The target is a Prochlorococcus protein annotated as a geminivirus coat protein, or possibly one domain of it. Its site combines strands bearing acidic and hydrophobic side chains with an asparagine-rich loop.

Target sequence: MLFENPPKNIESLIAKSADLTNKPFVHSVVKINGEYEFEDEDIDLTVNILCRDKEGKRLEIYDLELELFKSNKELVLVISKLNFPDEPILWCGVKTLWMDSNNGKKCNSPKYSARLENLANRIKSFID

Starting minibinder, 63 residues: SRRQRIIIEIIIAAVRFFARASGAENAEIRTYIFEDDDGDEILIIRVRDGDNIQTYTFTIPPQ

Here is the predicted structure of the unmutated complex.
Amino acid sequence: MLFENPPKNIESLIAKSADLTNKPFVHSVVKINGEYEFEDEDIDLTVNILCRDKEGKRLEIYDLELELFKSNKELVLVISKLNFPDEPILWCGVKTLWMDSNNGKKCNSPKYSARLENLANRIKSFID
Amino acid sequence: SRRQRIIIEIIIAAVRFFARASGAENAEIRTYIFEDDDGDEILIIRVRDGDNIQTYTFTIPPQ
């Protein structure tokens, strides 16, 4: 790693990354499934990233699901819109691809693609 | 290719059947399909049943 030791709490790292990427919103992370260990080959974590405005009002349309797992020894982040299951899914491994949520095939990036790609890259820079 | 698509669909159906036969009837299944540099189709299937997540990776070569 090029920096200090990564944070021990992956949920806080994800929430901070979302706060930095999606200003002025505030985010909290809820673990849905799995565990994260930096050196464990069995890493598989699923979290929801919940969005609020500065007053604490929930903004469900901006909620995200993030999956962090290994596939073929490659660390992968998958980000999708939690409350819009038909919207495309971001796959961020060695390649960054947008995928159709219904069939998993590559598709055109959505209008909001840059924001989610920046989030994924920020998270990956701390853990990859 | 049409052959690769057929194989992918068979694998997905088999995984869904296996999940149901194993008692994971409400498992959430997500699939990811892309082509690598060699023309192989890569199929990744993630099956989540509560706290249990299984990831299956298949490489389907072209003809």

All structures and binding effects here are inferred by computation, not observed. Each step mutates the best binder so far, called the reference.

## Step 1: position 34

Phenylalanine 34 to tyrosine alters a first-strand residue resting on target Trp91, Leu97 and Met99. Predicted affinity improves, and the variant becomes the reference. Tyrosine keeps those contacts, and binder Arg48 gains a salt bridge to target Glu67. The hydroxyl has no evident partner, so the cause is uncertain.

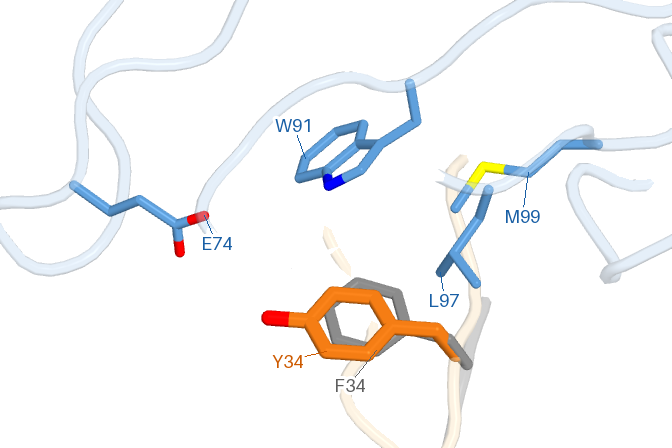
Phenylalanine 34 (gray) to tyrosine (orange), with target Trp91, Leu97 and Met99 (blue). In every panel, a dashed line is a polar contact in that particular model; only those that persist from model to model count as bonds in the text.

## Step 2: positions 32 and 33

Tyrosine 32 to arginine accompanies isoleucine 33 to valine. The tyrosine hydrogen-bonds to target Glu67 and contacts Val78, Trp91 and Met99; the isoleucine pairs backbones with target Gly104. The combination is a large predicted loss for binding and is discarded. No reliable complex emerges, plausibly because arginine brings charge onto a hydrophobic patch.

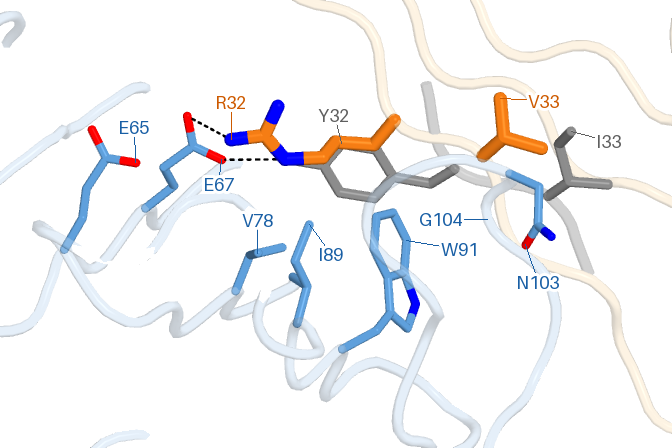
Tyrosine 32 to arginine and isoleucine 33 to valine, with target Glu67, Trp91 and Gly104.

## Step 3: positions 31 and 48

Threonine 31 to proline changes a residue grazing target Asn103 and Gly104, while arginine 48 to tyrosine replaces the second-strand bridge to target Glu67. Modelled engagement with the target intensifies, and both mutations are kept. The proline rests on target Asn103, and the tyrosine hydrogen-bonds to target Thr46 and Glu67 while lying against Thr46. Closer packing at either position may be responsible.

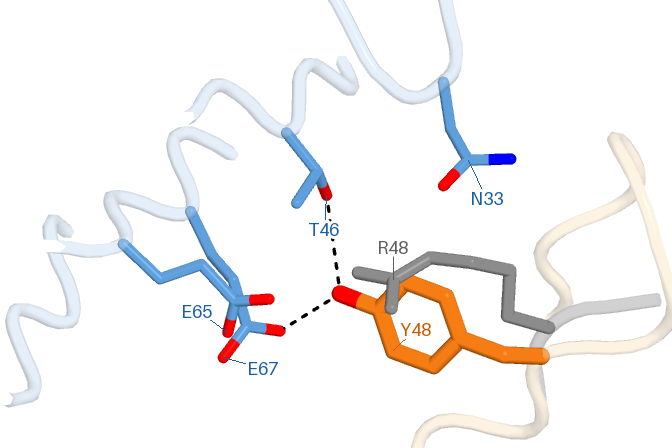
Arginine 48 to tyrosine, with target Thr46, Glu65 and Glu67.

## Step 4: positions 32, 48 and 51

Tyrosine 32 to isoleucine and tyrosine 48 to isoleucine replace two hydrogen-bond partners of target Glu67. Aspartate 51 to proline alters a loop skimming target Ile32 and Asn33. On this prediction, the set would make binding much weaker, and the reference stands. The binder's placement becomes uncertain, perhaps because isoleucine supplies neither ring nor hydroxyl.

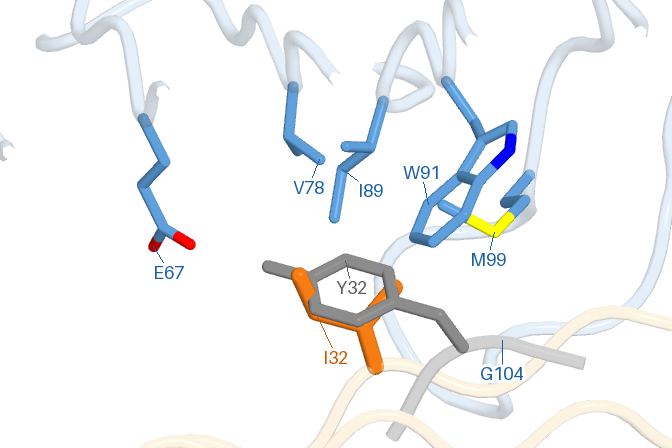
Tyrosine 32 to isoleucine, with target Glu67, Val78 and Trp91.

## Step 5: positions 36 and 51

Aspartate 36 to asparagine and aspartate 51 to leucine affect marginal contacts, with target Lys95 and with target Ile32 and Asn33 respectively. Predicted affinity is essentially unaltered, and neither is kept. The asparagine stays peripheral and the leucine makes a backbone hydrogen bond to target Asn33, suggesting that these side chains contribute little.

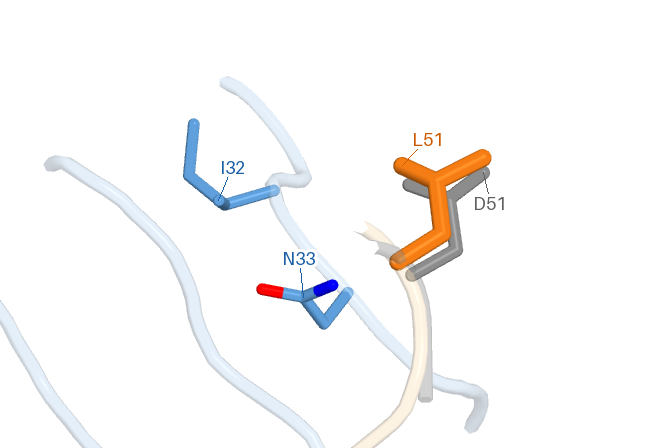
Aspartate 51 to leucine, with target Ile32 and Asn33.

## Step 6: positions 34, 44 and 48

Tyrosine 34 to tryptophan and isoleucine 44 to alanine change residues lying against target Trp91; tyrosine 48 to asparagine replaces the ring on target Thr46. Together they are a heavy computed loss for binding and are dropped. No dependable binding mode remains. Tryptophan may crowd the patch, or the smaller residues may leave gaps.

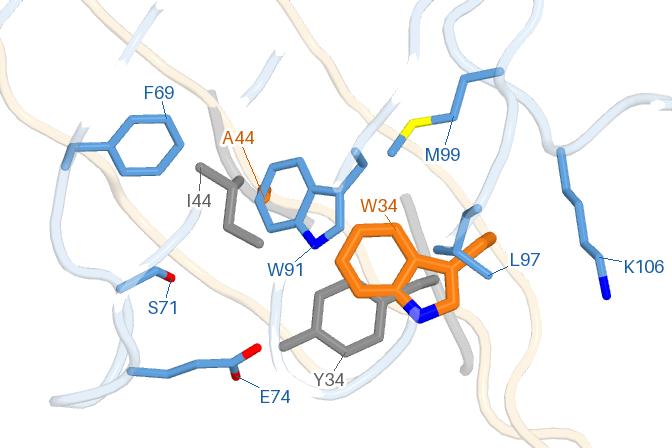
Tyrosine 34 to tryptophan and isoleucine 44 to alanine, with target Phe69, Trp91 and Leu97.

## Step 7: positions 46 and 51

Arginine 46 to aspartate is paired with aspartate 51 to arginine in the peripheral loop. The original arginine, on the second strand, bridges target Asp44 and Glu67 and leans on Phe69. Predicted engagement fades sharply, so the reference holds. The variant has no well-defined pose, probably because aspartate repels the two target acids.

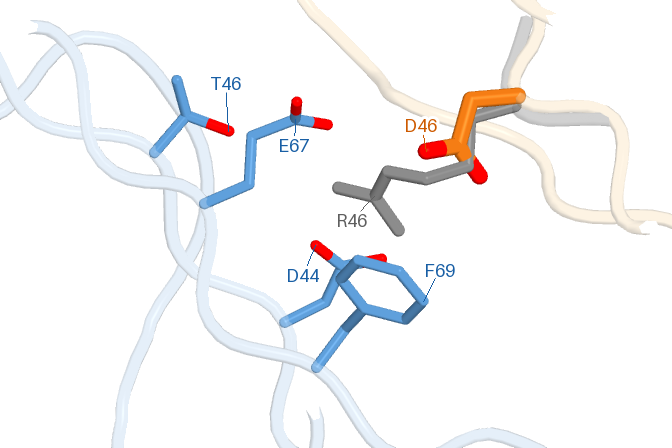
Arginine 46 to aspartate, overlaid on the reference pose, with target Asp44, Glu67 and Phe69.

## Step 8: positions 33 and 36

Isoleucine 33 to leucine changes the residue paired with target Gly104, and aspartate 36 to tyrosine one that brushes target Lys95. On this prediction, the pair would make binding weaker, and it is rejected. Leucine retains the backbone bond but packs against target Lys105 instead of Gly104, while tyrosine adds no firm contact. Losing a β-branched side chain may loosen the strand.

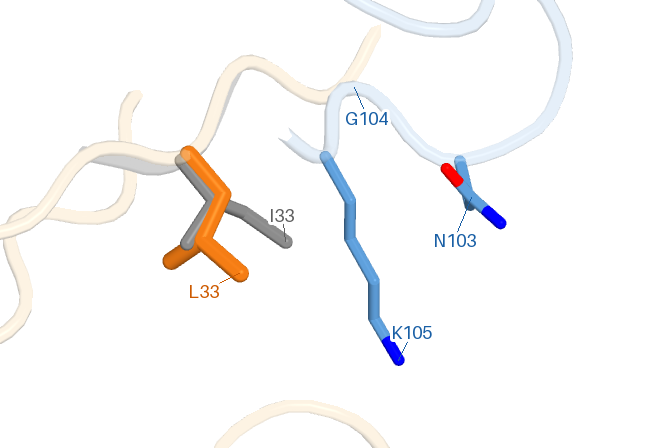
Isoleucine 33 to leucine, with target Asn103, Gly104 and Lys105.

## Step 9: position 46

Arginine 46 to tryptophan replaces the salt-bridge partner of target Asp44 and Glu67. Predicted affinity is severely compromised, and arginine stays. The binder cannot be placed reliably, which suggests that a bulky ring near target Phe69 is no substitute for positive charge.

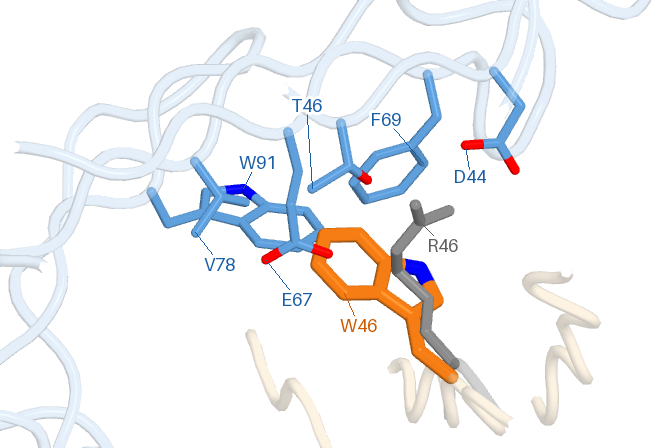
Arginine 46 to tryptophan, overlaid on the reference pose, with target Asp44, Glu67 and Phe69.

## Step 10: positions 33 and 53

Isoleucine 33 to valine, beside target Gly104, accompanies isoleucine 53 to leucine, where the third strand meets target Asn33 and Asp44. The pair is computed to be roughly binding-neutral and is not adopted. Valine preserves the old contacts, whereas leucine touches only lightly. Binder Arg16 gains a hydrogen bond to the target Asn102 backbone and binder Tyr34 leaves target Leu97, so gains and losses may cancel.

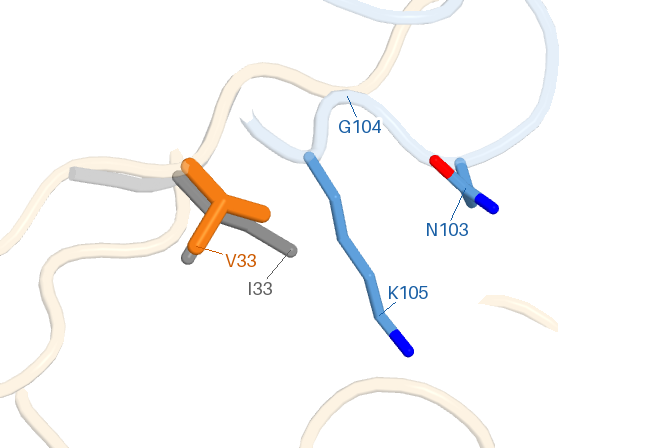
Isoleucine 33 to valine, with target Asn103, Gly104 and Lys105.

## Step 11: positions 30, 31 and 55

Arginine 30 to tyrosine replaces salt bridges to target Glu65 and Glu67. Proline 31 to glutamine changes the contact with target Asn103, and threonine 55 to glutamate a glancing one with target Asp44. Modelled engagement falls steeply, and all three are dropped. No clear pose survives, plausibly because the binder becomes more negative opposite an acidic surface.

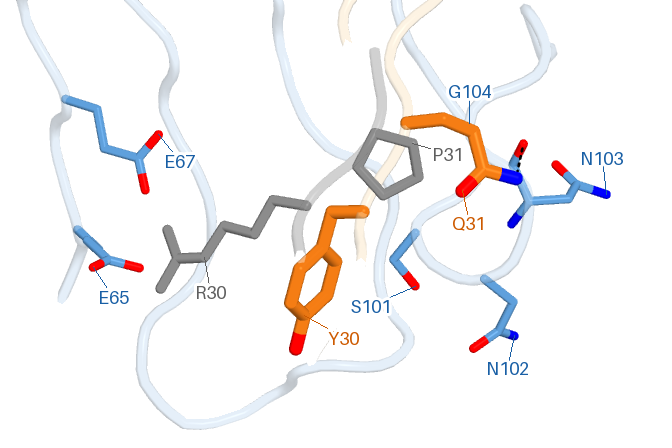
Proline 31 to glutamine and arginine 30 to tyrosine, with target Glu65, Glu67 and Asn103.

## Step 12: positions 5, 24 and 53

Arginine 5 to glutamate, in the helix, and alanine 24 to arginine, in a loop, change residues without steady target contacts. Isoleucine 53 to leucine again alters packing against target Asn33 and Asp44. Predicted affinity improves, giving a new reference. Leucine contacts target Asp44, the new arginine remains unengaged, and the glutamate approaches target Lys105, which loses a salt bridge to binder Glu9. Reversing the charge near that lysine may help, but the contacts give no clear explanation.

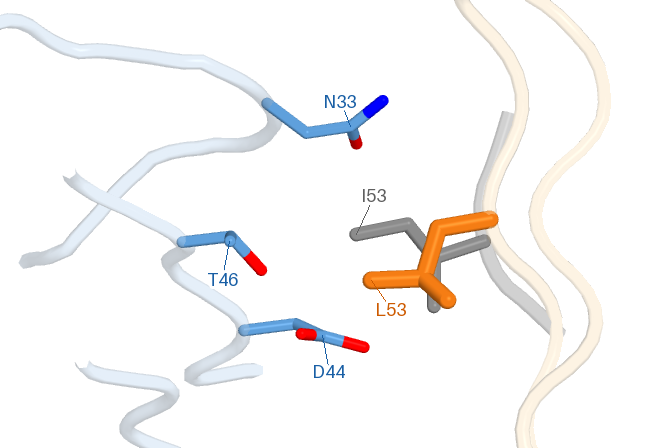
Isoleucine 53 to leucine, with target Asn33, Asp44 and Thr46.

## Step 13: position 48

Tyrosine 48 to leucine replaces a side chain that both packs against and hydrogen-bonds to target Thr46 and Glu67. On this prediction, the mutation would make binding weaker, and tyrosine is retained. Leucine scarcely reaches target Thr46, so the ring's reach and its hydroxyl probably matter.

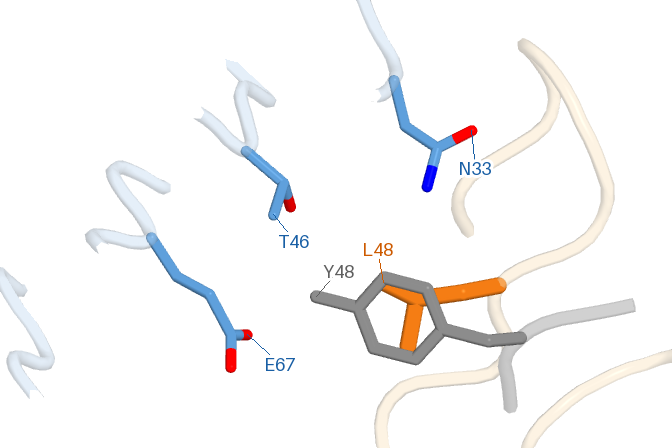
Tyrosine 48 to leucine, with target Asn33, Thr46 and Glu67.

## Step 14: positions 30 and 51

Arginine 30 to leucine replaces the partner of target Glu65 and Glu67, while aspartate 51 to lysine alters a faint contact with target Asn33. The pair is a large predicted loss for binding and is discarded. The complex is poorly defined; as in step 11, the missing salt bridges are the likely cause.

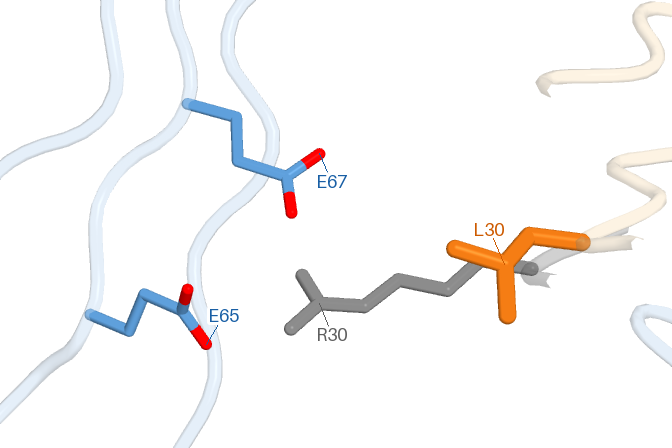
Arginine 30 to leucine, with target Glu65 and Glu67.

## Step 15: positions 31 and 32

Proline 31 to serine changes the residue on target Asn103, and tyrosine 32 to arginine the ring on target Val78, Ile89, Trp91 and Met99. Computed engagement fades drastically, leaving the reference unchanged. No trustworthy pose results. The mutation shared with step 2 points to position 32, although neither step isolates it.

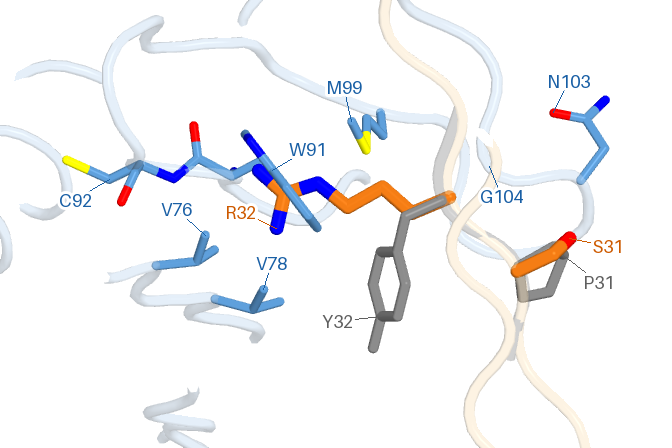
Tyrosine 32 to arginine and proline 31 to serine, overlaid on the reference pose, with target Val78, Trp91 and Asn103.

## Step 16: positions 28 and 33

Glutamate 28 to aspartate shortens a first-strand residue with no steady target contact, and isoleucine 33 to valine trims the one against target Gly104. On this prediction, the pair would make binding stronger, and both are kept. Their own contacts are unchanged, but binder Ile12 now meets target Asn103, and binder Arg16 and Pro31 engage target Asn102. Binder Asp37 loses its bridge to target Lys95. A closer fit to the target loop may explain the gain, though neither mutation can be credited alone.

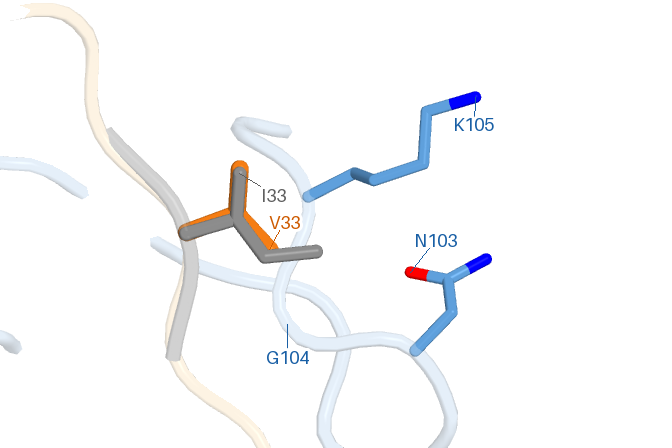
Isoleucine 33 to valine, with target Asn103, Gly104 and Lys105.

## The resulting design

The step 16 variant is the best overall, with far better predicted binding than the start. It carries binder Glu5, Arg24, Asp28, Pro31, Val33, Tyr34, Tyr48 and Leu53. Its interface is confidently modelled and includes a salt bridge from binder Glu5 to target Lys105.

Final sequence: SRRQEIIIEIIIAAVRFFARASGRENADIRPYVYEDDDGDEILIIRVYDGDNLQTYTFTIPPQ

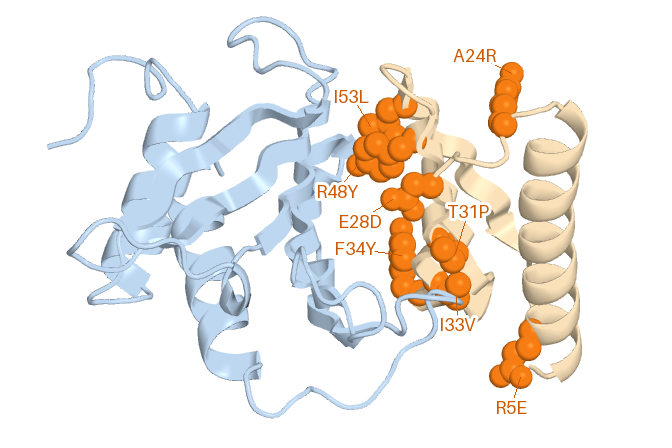
The final complex, with the target pale blue, the binder pale orange and side chains that differ from the start as orange spheres.

## What the target favors

The predictions favor arginines at binder positions 30 and 46, facing the acidic patch of target Asp44, Glu65 and Glu67. They favor tyrosines at 32 and 48, each combining packing with a hydrogen bond to target Glu67. Binder Tyr32, Tyr34 and Ile44 cover target Trp91. Along the target loop, the preferred binder has proline at 31 and a β-branched residue at 33, whose backbone pairs with target Gly104.

The changes to avoid are removing either arginine's charge, adding acids opposite the acidic patch, placing charge at 32, and exchanging the tyrosines at 32 or 48 for smaller side chains. Single mutations support these cautions at positions 46 and 48; the rest are inferred from combinations.